# Substitutions in a nanobody directed at Streptomyces PqqD

The surface covered by this nanobody lay where a β-strand of the target turned into a helix, with another helix running alongside. The target was coenzyme PQQ synthesis protein D (PqqD) from Streptomyces. All structures and binding effects described here were predicted by computation, and none was measured experimentally.

Target sequence: MLVEPETVALVREDGTLQLESARTGSTYLCGPMGTAIWIALQQHAGHVEPAVEVLAVRWNRNPRWLRADFDTFIGELQDADLVSVVE

Starting nanobody: QVQLQESGGGLVQSGGSLRLSCAASRNARLTGDMGWYRQAPGNQRELVASINSDGSTEYVDSVKGRFTISRDIAENTVYLQMNSLNPEDTAVYYCKGEQRLTFRIRVYWGKGTQVTVSS

Numbering is sequential along each chain and follows no antibody scheme. Residues from 96 upward belong to the binder, and lower numbers are the target's unless stated otherwise.

The starting design bound through CDR3. Phe103 made a backbone hydrogen bond with target Gly31 and lay against Met33, Ile37, Asp69, Thr72 and Phe73. Arg104 rested on Tyr28, while Ile105 paired with the backbone of Leu29 and touched Leu29 and Gly31. Each variant was made from, and compared with, the best design up to that point, called the reference.

## p.Thr102Ile + p.Arg104Tyr + p.Ile105Trp + p.Val107Phe

These four CDR3 substitutions were predicted to be damaging. They placed hydrophobic or aromatic side chains along the loop, including where Arg104 and Ile105 had met the target strand. No reliable pose emerged, so the loss could not be traced to any one of them.

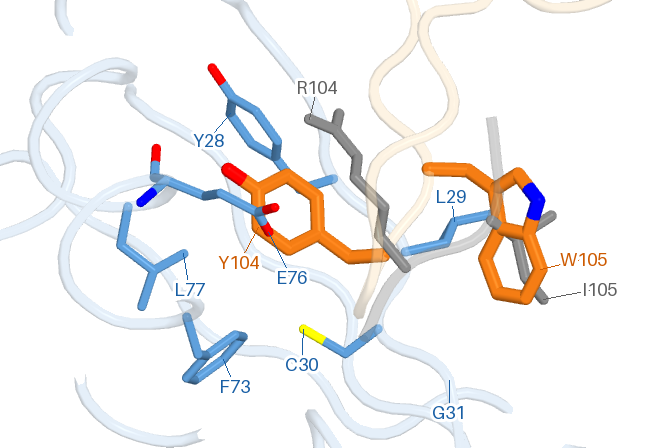
Close-up of p.Arg104Tyr + p.Ile105Trp near Tyr28, Leu29 and Phe73, with old side chains gray, new ones orange and target residues blue. Each close-up shows one of several predicted models, with close polar atoms joined by dashes; the description keeps to bonds found in a majority of the models.

## p.Asn52Thr + p.Ile105Thr + p.Arg106Lys + p.Val107Ile

With one substitution in CDR2 and three in CDR3, predicted binding was reduced. Binder Asn52 and Arg106 had lacked stable contacts, and Val107 had only grazed target Leu29. Threonine at 105 may have covered Leu29 less well than isoleucine, but the pose was too uncertain to tell.

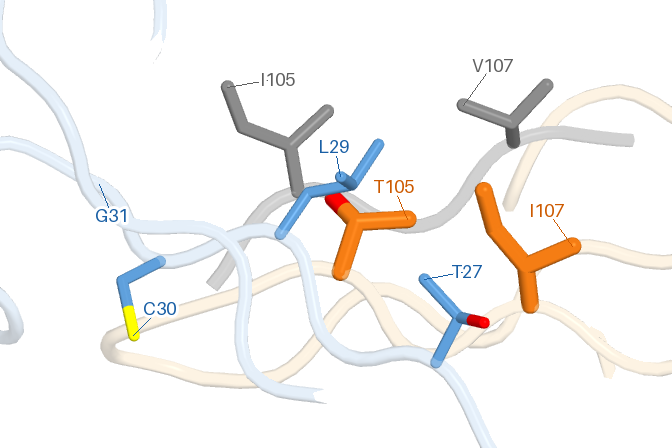
Close-up of p.Ile105Thr + p.Val107Ile beside target Thr27, Leu29 and Gly31.

## p.Thr102Arg

Arginine at 102 was predicted to be advantageous, and this variant became the reference. Threonine had only brushed target Met33, whereas the long, positive side chain formed a salt bridge with Asp69. That pairing presumably outweighed any repulsion from nearby Arg61.

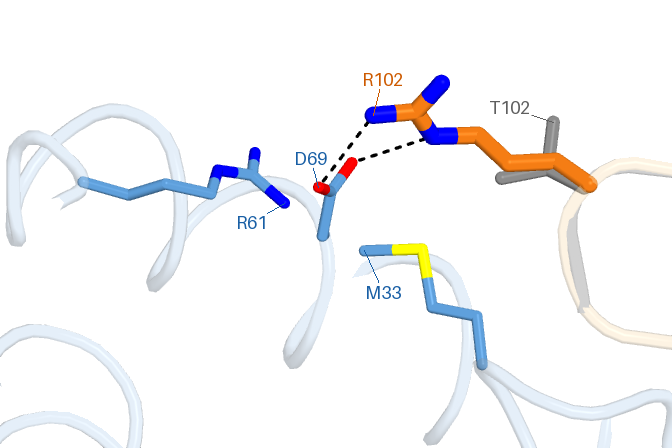
Close-up of p.Thr102Arg with target Met33, Arg61 and Asp69.

## p.Ile105Leu + p.Arg106Tyr

This pair was expected to give a much weaker binder. Ile105 had held the edge of the target strand at Leu29, while Arg106 had no lasting partner. The variant could not be placed with confidence, leaving the size of the drop unexplained.

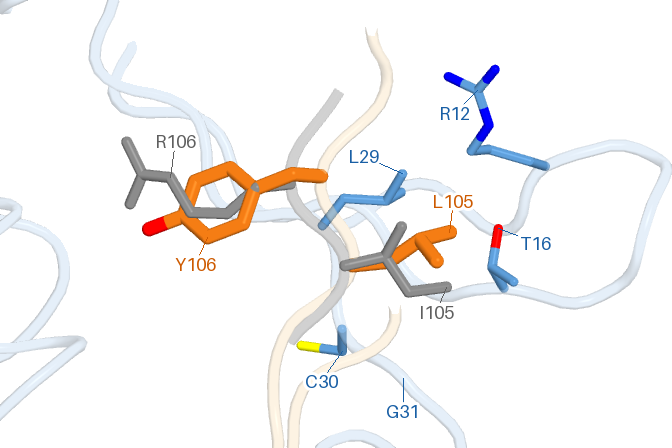
Close-up of p.Ile105Leu + p.Arg106Tyr with target Arg12, Thr16 and Leu29.

## p.Arg100Tyr + p.Arg102His + p.Phe103Thr + p.Arg104Val

Predicted affinity decreased with these four substitutions. The binder shifted, and His102, Thr103 and Val104 all made backbone hydrogen bonds to target Glu76. Val104 lay against Cys30 and Phe73, Arg106 reached Tyr28, and Val107 paired with Thr27, while Tyr100 found no partner.

The Asp69 salt bridge disappeared, however, as did the contacts of position 103 with Gly31, Met33 and Ile37 and the packing of Ile105 on Leu29. Those losses probably exceeded the gains.

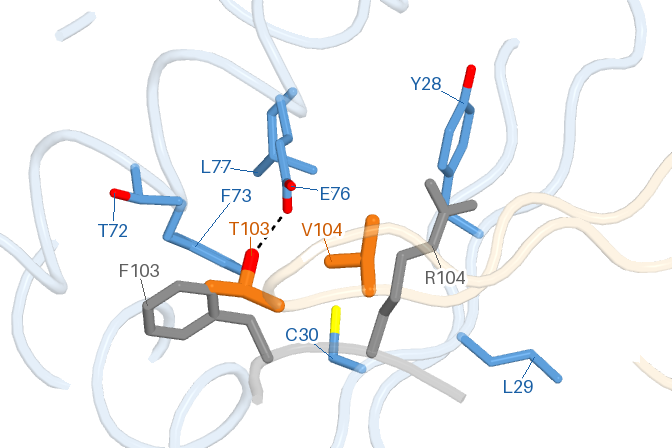
Close-up of p.Phe103Thr + p.Arg104Val with target Cys30, Thr72, Phe73 and Glu76.

## p.Arg102Tyr + p.Phe103Asn

Together, these substitutions were predicted to be severely damaging. They removed both the charge that paired with target Asp69 and the ring that lay among Met33, Ile37 and Phe73. Small, polar asparagine seemed ill suited to that greasy patch, although there was no trustworthy pose to confirm it.

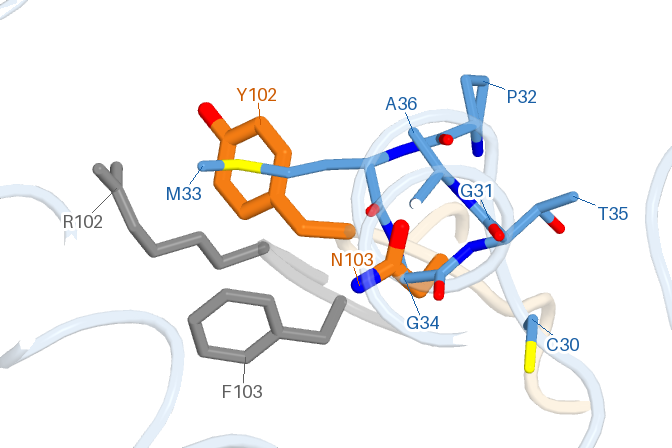
Close-up of p.Arg102Tyr + p.Phe103Asn, laid onto the earlier design's pose, with target Gly31, Met33 and Gly34.

## p.Arg100Phe + p.Arg102Lys + p.Phe103Trp + p.Ile105Phe

For this aromatic-rich variant, predicted binding was greatly reduced. Lysine kept the charge at 102, but larger rings replaced Phe103 and Ile105, both of which had sat close to target Gly31. Crowding was one possible cause, though no dependable pose was obtained.

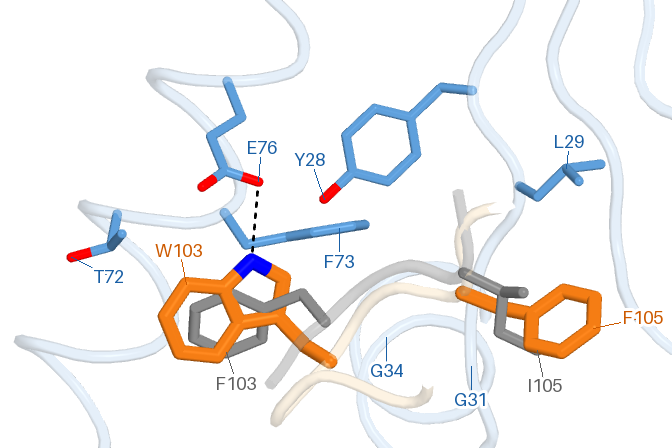
Close-up of p.Phe103Trp + p.Ile105Phe with target Leu29, Gly31, Gly34 and Phe73.

## p.Arg106Tyr

Tyrosine at 106, on its own, was expected to make a weaker binder. Neither side chain held a steady contact with the target. Elsewhere, Arg102 gained backbone hydrogen bonds with Met33 and Gly34, and Lys96 approached the like-charged Arg12. The contacts offered no clear explanation.

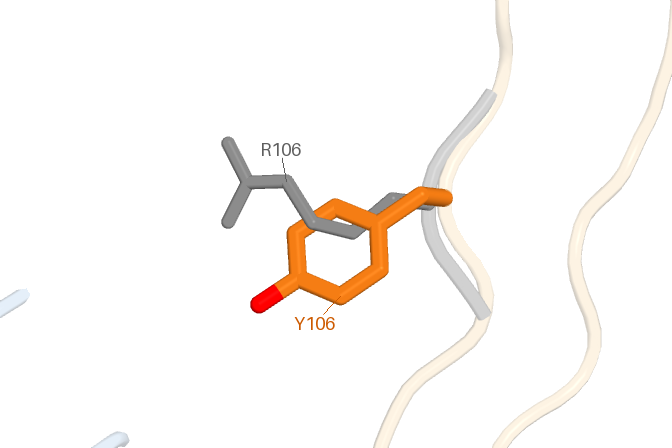
Close-up of p.Arg106Tyr, with no target residue near enough to be drawn.

## p.Leu101Arg

With arginine at 101, predicted affinity decreased sharply. Leu101 had made no stable contact with the target, and the variant had no well-defined pose, so lost contacts at this position could not account for the result.

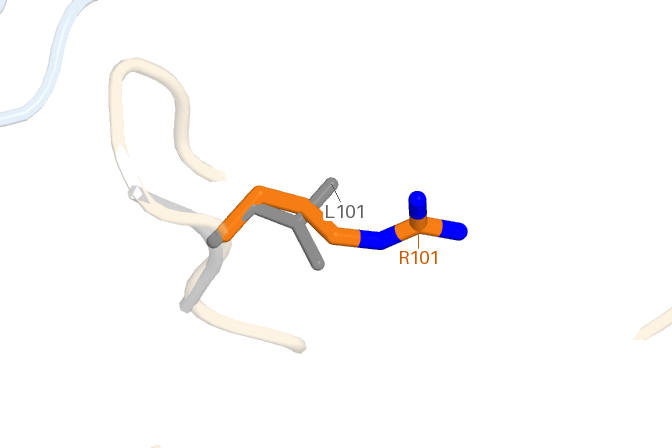
Close-up of p.Leu101Arg, with no target residue within drawing range.

## p.Leu101Arg + p.Arg104Ile

This combination was predicted to be tolerated, with about the same binding as the reference, which was retained. In a shifted pose, Ile104 nestled among target Tyr28, Cys30, Phe73, Glu76 and Leu77, and Arg101 formed a salt bridge with Asp79. The backbone from 102 to 104 hydrogen-bonded to Glu76, while Phe103 gave up Gly31 and Ile37.

Isoleucine thus offset the predicted penalty of Arg101 alone, perhaps by seating the loop where that arginine had an acidic partner.

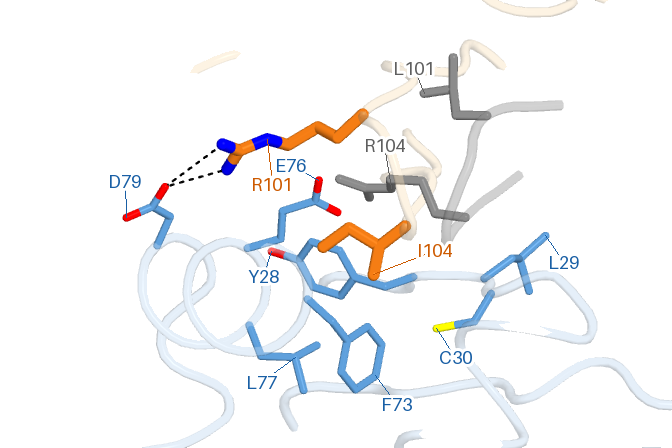
Close-up of p.Leu101Arg + p.Arg104Ile with target Tyr28, Phe73, Glu76, Leu77 and Asp79.

## p.Arg104Ile

Isoleucine at 104 alone left predicted binding essentially unchanged, and it was not kept. It was enough to shift the pose, trading arginine's contact with target Tyr28 for Phe73, Leu77 and a backbone hydrogen bond to Glu76. Leu101 and Arg102 also engaged that helix. Phe103 left Ile37 and Ile105 stopped packing on Leu29, so gains and losses apparently balanced.

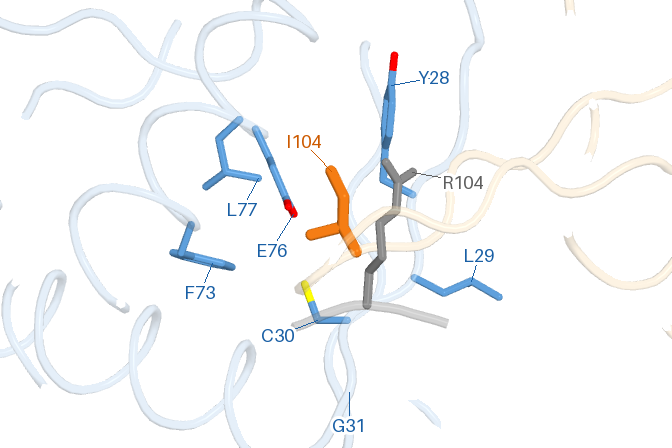
Close-up of p.Arg104Ile with target Tyr28, Phe73, Glu76 and Leu77.

## p.Arg102Tyr

Replacing Arg102 with tyrosine was predicted to be damaging. The ring lay against target Met33 and Asp69 and hydrogen-bonded to the latter, and Glu98 gained a salt bridge with Arg12. A neutral hydrogen bond to Asp69 seemed a poor exchange for the charge pair.

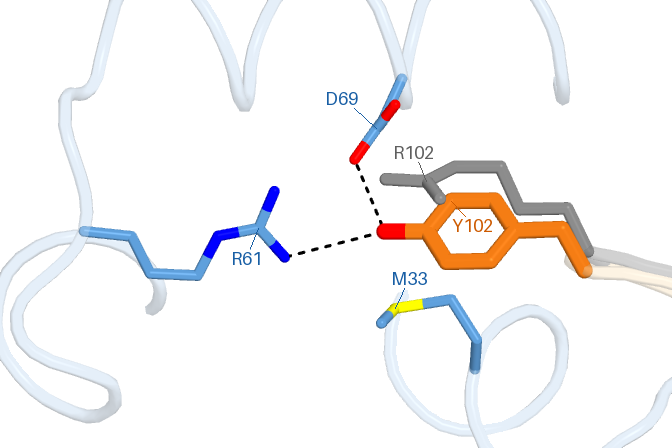
Close-up of p.Arg102Tyr with target Met33, Arg61 and Asp69.

## p.Leu101Arg + p.Arg104Ile + p.Arg106Tyr + p.Val107Ile

Predicted binding was improved by these four substitutions, and all were carried into the new reference. The pose shifted, again with Arg101 at target Asp79 and Ile104 among Tyr28, Phe73 and Leu77. Tyr106 now lay on Tyr28 and Ala80 and hydrogen-bonded to the Glu76 backbone. Ile107 paired with the Thr27 backbone and covered Thr27 and Leu29. Phe103 lost Ile37, and Ile105 no longer packed on Leu29.

Since the first two substitutions together had been neutral, the gain pointed to Tyr106, Ile107 or both. Tyr106 had lowered predicted affinity on its own and probably needed the shifted loop to reach the target.

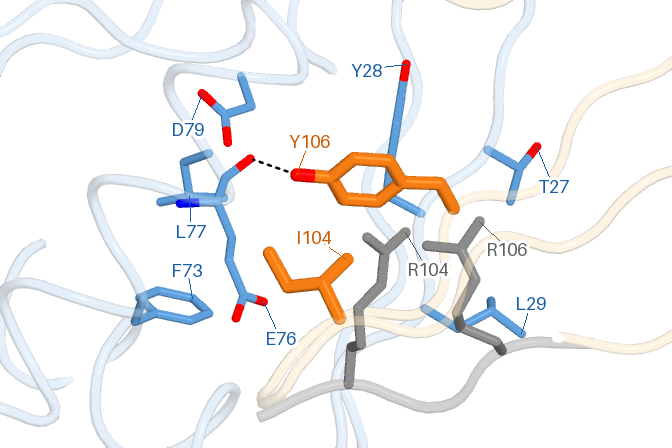
Close-up of p.Arg104Ile + p.Arg106Tyr with target Tyr28, Phe73, Glu76 and Leu77.

## p.Ile104Thr + p.Tyr106Gln

These two polar replacements were expected to yield a far weaker binder. Thr104 kept the backbone hydrogen bond to target Glu76 and added another bond to it, but lost the packing against Tyr28, Phe73 and Leu77. Gln106 preserved tyrosine's contacts except with Ala80. Nonpolar burial appeared to matter more here than extra hydrogen bonding, although the two substitutions were not separated.

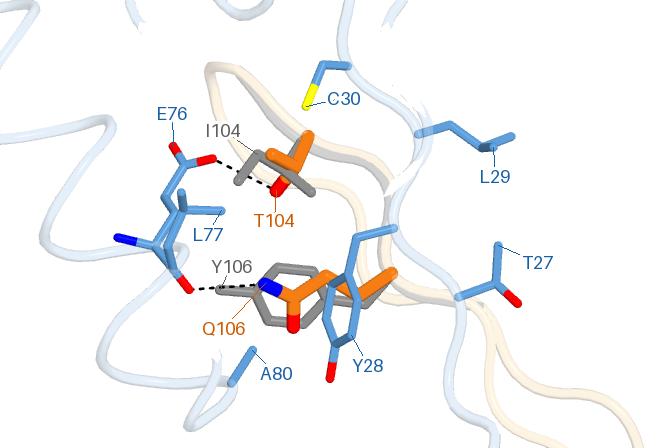
Close-up of p.Ile104Thr + p.Tyr106Gln with target Tyr28, Glu76, Leu77 and Ala80.

## p.Ile104Phe

Phenylalanine at 104 was predicted to be tolerated, with no clear gain, so isoleucine stayed. The ring kept the existing contacts and extended to target Leu17, Leu19, Leu29 and Cys30. Phe103 picked up Gly34 and Ile37 but lost its backbone bond with Gly31, which may have cancelled the benefit of fuller packing.

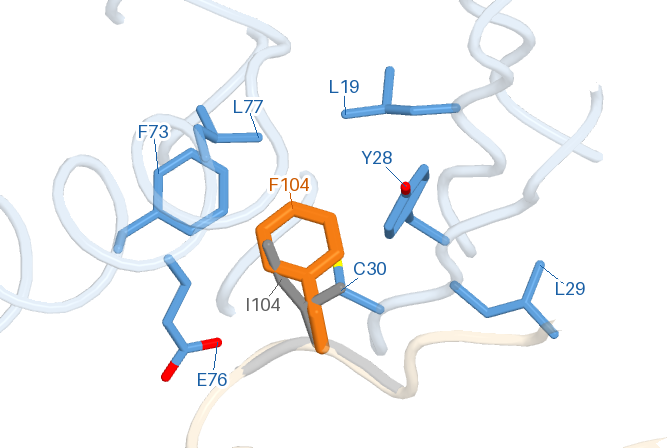
Close-up of p.Ile104Phe with target Leu19, Tyr28, Cys30, Phe73 and Leu77.

## p.Arg101Tyr + p.Ile105Tyr

With tyrosine at both positions, predicted affinity decreased steeply. Tyr101 still touched target Glu76 but could not form the salt bridge with Asp79. Tyr105 kept the backbone pairing with Leu29 and added packing there, yet Phe103 lost its bond with Gly31. Either loss could have contributed.

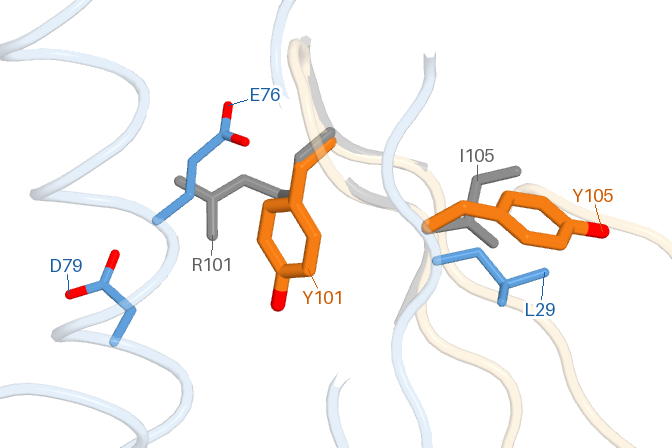
Close-up of p.Arg101Tyr + p.Ile105Tyr with target Leu29, Glu76 and Asp79.

## p.Ala28Ile + p.Ile105Leu

This pairing of a CDR1 and a CDR3 substitution was predicted to be advantageous and became the reference. Binder residue 28 had no stable target contact before or after. Leu105 kept the backbone bond with target Leu29 and restored packing against it, and binder framework Gln3 gained a hydrogen bond to target Ser26.

Leucine was the more visible contributor, but its effect was not isolated. It had also appeared in an earlier variant with much lower predicted affinity, so any benefit probably depended on the surrounding loop.

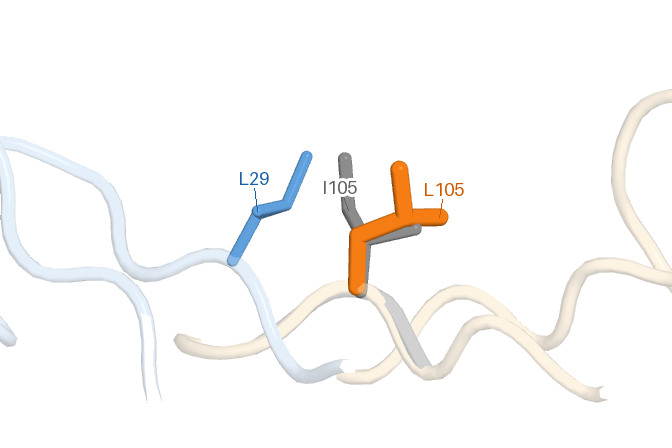
Close-up of p.Ile105Leu against target Leu29.

## The resulting design

The best design combined p.Ala28Ile + p.Leu101Arg + p.Thr102Arg + p.Arg104Ile + p.Ile105Leu + p.Arg106Tyr + p.Val107Ile. It was expected to be a much stronger binder than the starting nanobody, with moderate confidence in the modelled interface.

Final nanobody: QVQLQESGGGLVQSGGSLRLSCAASRNIRLTGDMGWYRQAPGNQRELVASINSDGSTEYVDSVKGRFTISRDIAENTVYLQMNSLNPEDTAVYYCKGEQRRRFILYIYWGKGTQVTVSS

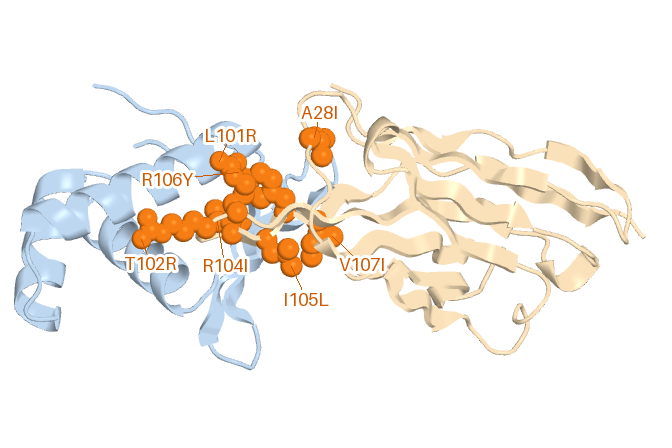
The whole final complex, with the target pale blue, the binder pale orange and side chains that differ from the start as orange spheres.

## What the predictions favored on PqqD

CDR3 positions 101 to 107 carried the interface. Their backbone bonded to target Thr27, Leu29 and Gly31 on one side and Glu76 on the other. The predictions favored arginine at 102 for Asp69, phenylalanine at 103 against Met33 and Phe73, and a hydrophobic residue at 104, isoleucine or phenylalanine, among Tyr28, Phe73 and Leu77.

With that hydrophobic residue in place, the preferred loop had arginine at 101 for Asp79, tyrosine at 106 over Tyr28, and aliphatic side chains at 105 and 107 against Leu29.

The predictions disfavored removing either salt bridge and introducing Arg101 or Tyr106 alone. Variants with small polar residues at 103 to 105, or aromatic rings at 105, also had lower predicted affinity, though always alongside other substitutions.